# Interface edits to a minibinder against a Halococcus Gyd domain protein

The starting design was an 88-residue minibinder that rested two helices against a Gyd domain protein from Halococcus. Every structure and binding outcome here came from computation, and nothing was measured.

Target sequence: MQTWLSLVEADGAEFQDLQELASLWGDINLEVEELDAEMIDTYALLGRFDFLLVFEAPDRDTVFELSLAAERHGLDMTTMEGVPIEHFGHLIDE

Starting design: GYMRELRRIKGDHARKVAPLEPKIAVARARVRELHARVKAGEPGAPIKNFRANKEKQKLRRQVQRADYDKDRKLAEAKRRERAARARQ

Folding the sequences together gives this model.
């Protein structure tokens, strides 16, 4: 399992109801689980992007499938693999 | 020696993770139940599901941190063993 970070834009970004936003969140969290992935942390963002998702997934194909699922919910994901900074010690030398 | 250290590191990890696994299973089941209620249109279910997902995420973060601590300690132990063998 690798760690992935995704910056998310909601199409039309006109959420005026926190309950509507929480419902969308429920859908995304279950899509992640259905795709053999796990949501690790989530943040609402101020600025250009609406959310930051931190999740675990086994490979890029799973991440791509999640991106397609997110598009069905009107979400555009820009995803990158994350390596905890603390891991750089063992990545560099061994 | 080195093999004893590896076993200790893995044992410490197992002791930290094992009690989390049943809690995560319960949290996962709760999230799935609440999501079905969201789909059925139950009032208040979206907020409850959001909270249940955050609770599951907190448990998953504890596992991820334990996994990272194990990997770091194993890497450090391996480096010390390699350095010790290079001095022989």
């Amino acid at each position: 399992m690798q760690t992935w970070l995704s910056l998310v834009e909601a199409d039309g970004a006109e959420f005026q109801d926190l309950q509507e936003l929480a419902s969308l969140w429920g859908d995304i969290n279950l899509e992640v689980e259905e795709l053999d992935a796990e949501m690790i942390d989530t943040y609402a963002l101020l600025g250009r992007f609406d959310f930051l998702l931190v999740f675990e997934a086994p490979d890029r194909d799973t991440v791509f499938e999640l991106s397609l699922a997110a598009e069905r919910h009107g979400l555009d994901m820009t995803t990158m693999e994350g390596v905890p900074i603390e891991h750089f010690g063992h990545l560099i030398d061994e | 020696g080195y093999m004893r250290e590896l076993r200790r590191i893995k044992g410490d990890h197992a002791r930290k993770v094992a009690p989390l696994e049943p809690k995560i299973a319960v949290a996962r089941a709760r999230v799935r139940e609440l999501h079905a209620r969201v789909k059925a249109g139950e009032p208040g279910a979206p907020i409850k599901n959001f909270r249940a997902n955050k609770e599951k995420q907190k448990l998953r973060r504890q596992v991820q941190r334990a996994d990272y601590d194990k990997d770091r300690k194993l890497a450090e132990a391996k480096r010390r063993e390699r350095a010790a063998r290079a001095r022989q």

Target residues are called such throughout, and all others belong to the binder. Helix 1 presented R28, R32, H35 and K39 to an acidic surface around target D27, E33 and E38. Helix 2 ran from target Q19 and W25, along the target strand E38 to T42, to target P84 and H90. Each trial edited the best design so far, called the parent sequence.

## The acidic surface and the ends of helix 2

Trial 1. The thing to know about R32K/P46A/Y68E was that it weakened the predicted interaction. R32 had formed a salt bridge with target E33, P46 had rested on target Q19, A22 and S23, and Y68 on target P84 and H87. The variant could not be placed reliably, leaving the responsible edit unknown.

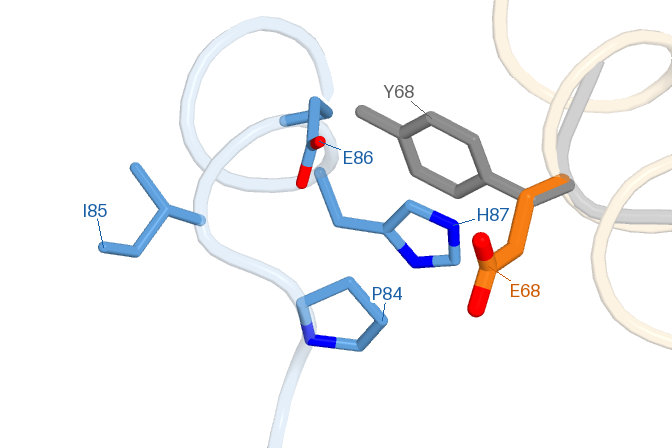
Y68E overlaid on the parent's pose near target P84 and H87, with the old side chain gray, the new one orange and target residues blue. Only one of the repeated predictions is pictured each time, with dashes for its possible hydrogen bonds; only those that persist from model to model count as bonds in the text.

Trial 2. The predicted affinity conferred by R28T/Q57S roughly equalled that of the parent sequence, which was retained. T28 gave up salt bridges to target E33 and E38. S57 exchanged packing on target M39 and I40 and a hydrogen bond to target T42 for hydrogen bonds to target D41 and the I40 backbone. Either the bridges mattered little or the new contacts compensated.

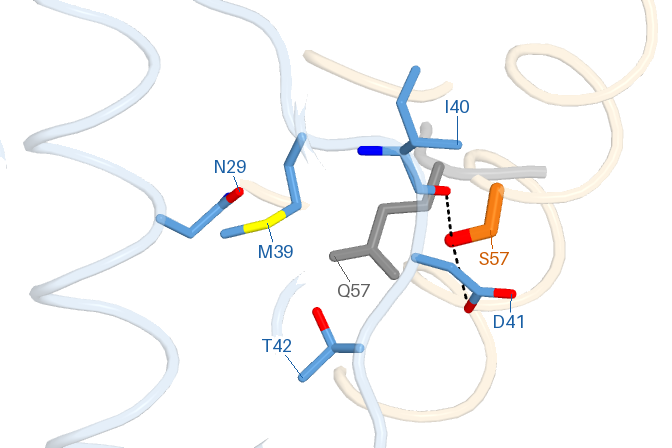
Q57S beside target M39, I40, D41 and T42.

Trial 3. The R28E/R79Y variant's modelled grip was far looser than before, with no dependable pose. Glutamate plausibly repelled target E33 and E38, the former partners of R28, although replacing R79, which had lain against target D93, may also have hurt.

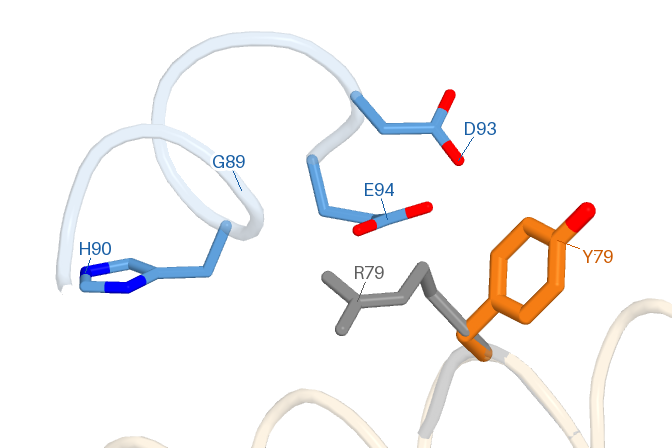
R79Y overlaid on the parent's pose near target H90 and D93.

Trial 4. Predictions for F50L/Y68I placed it above the parent sequence, and both edits were carried forward. F50 had lain against target A22 and W25, whereas L50 only grazed the tryptophan. I68 stayed on target P84 and exchanged target H87 for E86. Both sites remained hydrophobic with less bulk, but the contacts did not explain the gain.

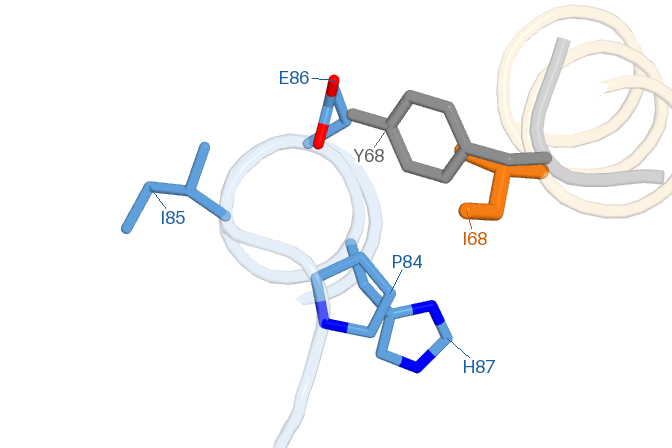
Y68I beside target P84, E86 and H87.

## The central strand and the neighbouring target helix

Trial 5. For R28S/K56H/R61W/I68L, the computed binding verdict was strongly unfavorable, and the pose was uncertain. The edits removed basic side chains that had paired with target E33, E38 and D41, and altered the residue on target P84. Lost charge complementarity was a likely cause.

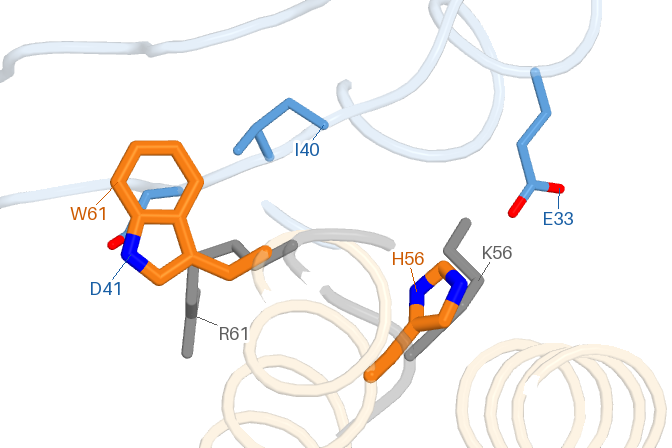
R61W and K56H with target E33, I40 and D41.

Trial 6. The point about N53Q/R60H was that it strengthened the predicted interaction, making this the parent sequence. The longer Q53 lay against target W25 instead of N29. H60 replaced salt bridges to target E38 and E56 with a hydrogen bond to target E38. Meanwhile R32, H35 and the V38 backbone gained contacts with target L30, S23 and Q19, respectively, suggesting that helix 1 had settled closer.

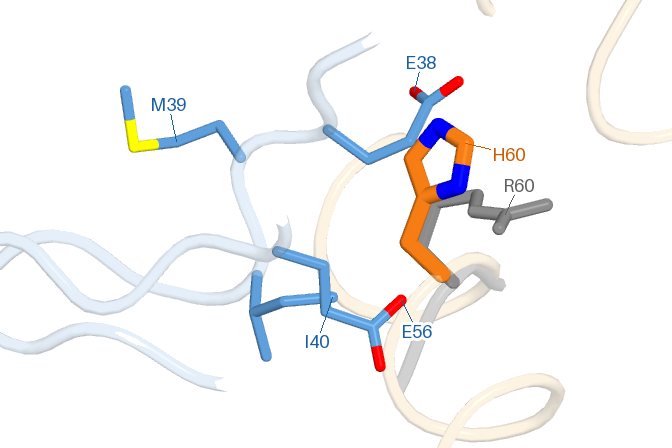
R60H beside target E38 and E56.

Trial 7. The expected affinity of H35Q/K54N trailed that of the parent sequence. Q35 kept a hydrogen bond to target D27 and added one to the target S23 backbone, but covered less of that helix, losing target L30. N54 lost lysine's salt bridge to target D41 and hydrogen bond to the target T42 backbone. Either loss could have mattered.

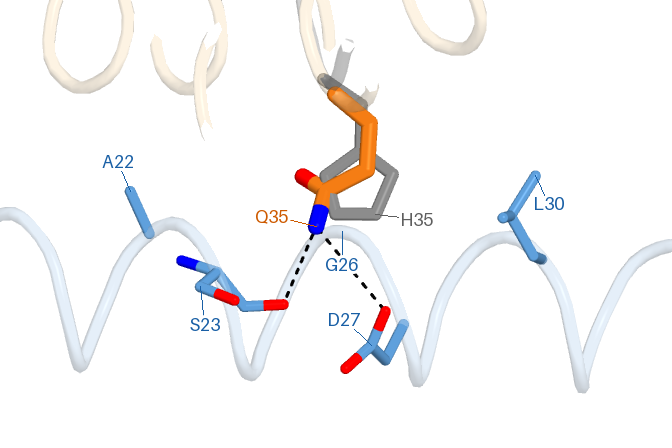
H35Q with target S23, G26, D27 and L30.

Trial 8. The K56E/H60S/R61A/R82M variant's predicted grip was much looser than before, and its placement was unresolved. K56 and R61 had paired with target E33 and D41, and H60 had bonded to target E38, while R82 had no regular partner. Reversing or removing positive charge probably suited this acidic surface poorly.

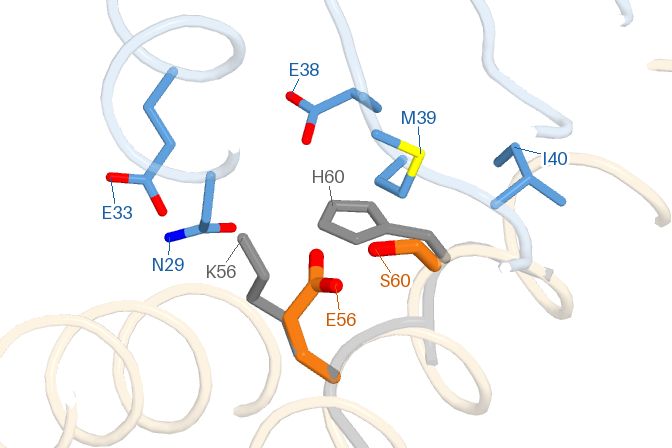
K56E and H60S overlaid on the parent's pose near target N29, E33 and E38.

Trial 9. Modelling of K54R/K78R placed it about level with the parent sequence, so neither edit was kept. Despite retaining the charge, R54 lost hold of target D41 and T42. R78 gained a salt bridge to target E94, which may have offset that loss.

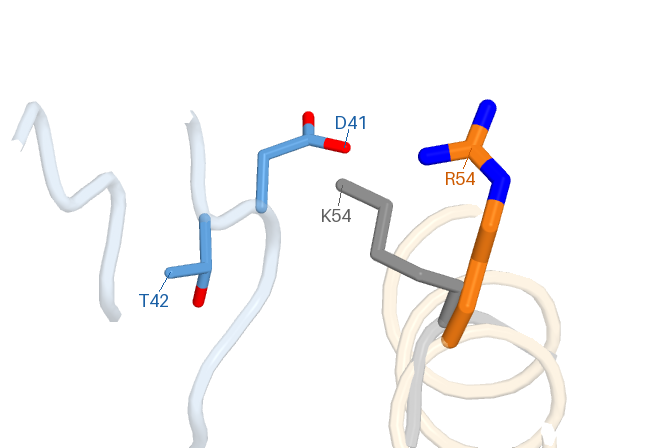
K54R near target D41 and T42.

Trial 10. For K10R/I47L/K58R/H60N, the predicted binding verdict was favorable, and all the edits were carried forward. N60 kept the hydrogen bond to target E38 and added one to the target M39 backbone, as a small amide beside a strand readily can. Positions 10 and 58 had no lasting target contact, and position 47 still only brushed target L18. H60N was the likeliest contributor, though it was not tested alone.

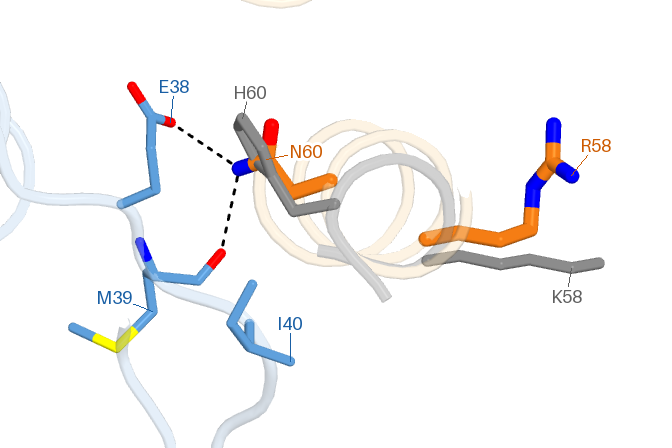
H60N and K58R with target E38, M39 and I40.

Trial 11. The thing to know about K54Q/Q57E was that it left the predicted interaction essentially alone, and the parent sequence stood. Q54 lost its contacts with target D41 and T42. E57 preserved glutamine's packing and hydrogen bonds but brought negative charge near target D41. Elsewhere Q53 gained target N29, and R28 lost its bridge to target E33. Together with trial 9, this suggested that K54 was replaceable.

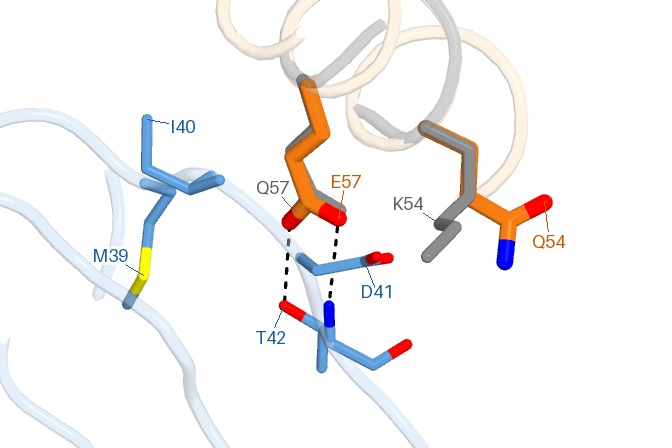
Q57E and K54Q along target M39 to T42.

## The turn between the helices and the length of helix 2

Trial 12. The computed affinity conferred by H35Y/K39Y fell far short of the parent sequence's, with no trustworthy pose. H35 had nestled against target S23, G26, D27 and L30, while K39 had bonded to target S23 and D27. Tyrosines may have been too bulky here, and they could not replace the salt bridge from K39.

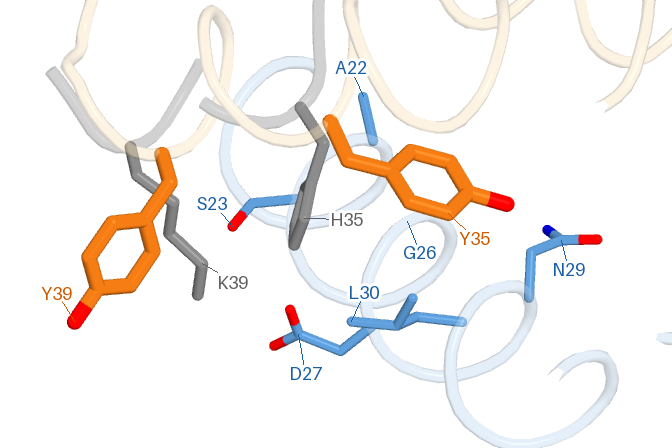
H35Y and K39Y with target S23, G26, D27 and L30.

Trial 13. The P46Y/L50R/K56R/R61M variant's modelled grip was far looser than before. P46 and L50 had covered a largely nonpolar patch formed by target L18, Q19, L21 and A22, while K56 and R61 had paired with target E33 and D41. No reliable pose emerged, but added bulk and charge on the patch and the loss of R61 were plausible causes.

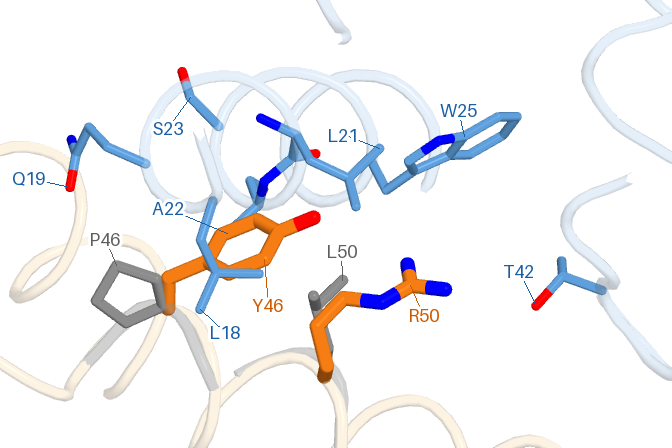
L50R and P46Y overlaid on the parent's pose near target L18, Q19, L21 and A22.

Trial 14. Predictions for L50F/Q53N/N60R/I68Y placed it far below the parent sequence. These edits restored starting residues. F50 touched the same residues as leucine, N53 left target W25 for N29, and Y68 added target T3 and H87. R60 regained salt bridges to target E38 and E56 but lacked the bond to the target M39 backbone. K56 and Q57 also lost hydrogen bonds to target N29 and the T42 backbone, suggesting that extra salt bridges could not make up for a poorer fit.

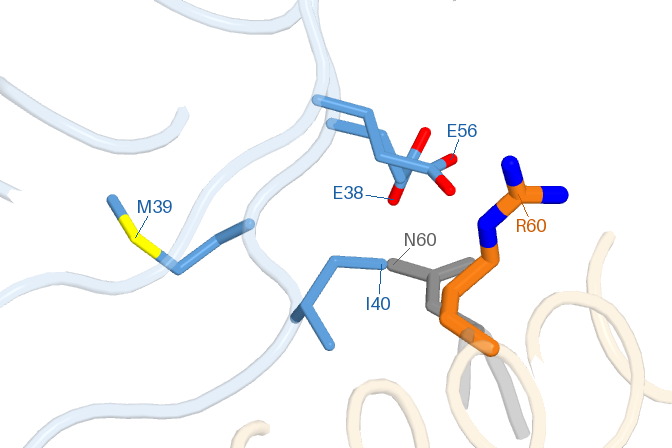
N60R beside target E38, M39 and E56.

Trial 15. For K48Q/N49S/K70R, the computed binding verdict was favorable, and the variant became the parent sequence. None of the new side chains held a steady target contact, and of the old ones only N49 had skimmed target A22 and G26. R28 lost its bridge to target E38. The contacts left this gain unexplained.

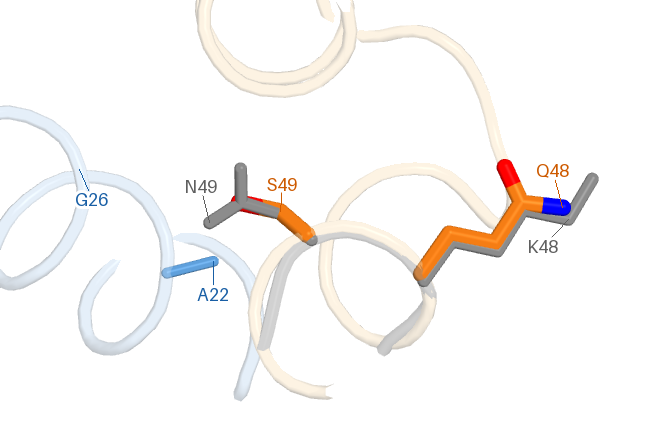
N49S and K48Q near target A22 and G26.

Trial 16. The point about R28K/L50R was that it weakened the predicted interaction. K28 stayed against target E33 and formed a salt bridge with target E38, but R50 lost leucine's packing on target L21 and A22. P46 shifted from target L18 and Q19 to A22, and Q53 left target W25. Disruption of the nonpolar patch seemed the likelier cause.

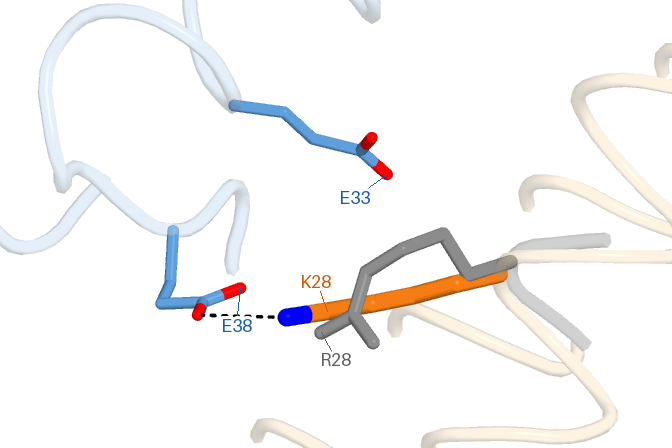
R28K beside target E33 and E38.

Trial 17. The expected affinity of K39A/P46R/L47I/L50A trailed that of the parent sequence by a wide margin, and no clear pose was found. The edits removed the lysine paired with target D27 and replaced the residues covering target L18, Q19, L21 and A22. Alanine was perhaps too small for that patch and arginine too polar, but their effects were not separated.

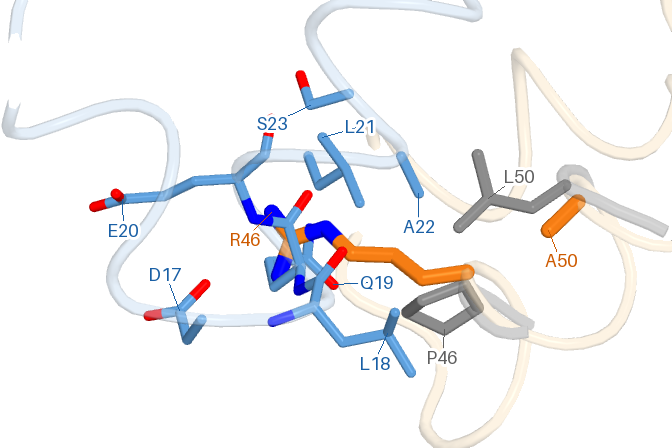
L50A and P46R overlaid on the parent's pose near target L18, Q19, L21 and A22.

## The whole interface

The best design came from trial 15. It had a confidently modelled interface and was predicted to bind far better than the start, carrying K10R/I47L/K48Q/N49S/F50L/N53Q/K58R/R60N/Y68I/K70R.

Final design: GYMRELRRIRGDHARKVAPLEPKIAVARARVRELHARVKAGEPGAPLQSLRAQKEKQRLNRQVQRADIDRDRKLAEAKRRERAARARQ

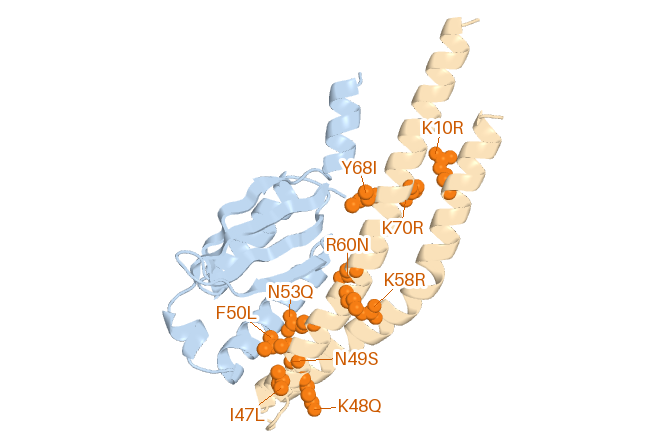
The final complex, with the target pale blue, the binder pale orange and side chains that differ from the start as orange spheres.

The predictions favored a binder that met the target's acids with positive charge: K39 at target D27, R32 and K56 at target E33, and R61 at target D41. Along the target strand they favored hydrogen bonds to the backbone, from Q57 and from a compact, neutral N60 in preference to arginine. They also favored H35 against target G26 and L30, Q53 on target W25, and moderate nonpolar side chains, with P46 and L50 over target L18 to A22 and I68 on target P84.

Positions 28, 54 and 57 tolerated some substitutions. Since edits always came in groups, each preference remained an inference, but the predictions argued against acids at 28, 56 or 68, tyrosines at 35 and 39, arginine or alanine at 50, and replacing P46 or R61.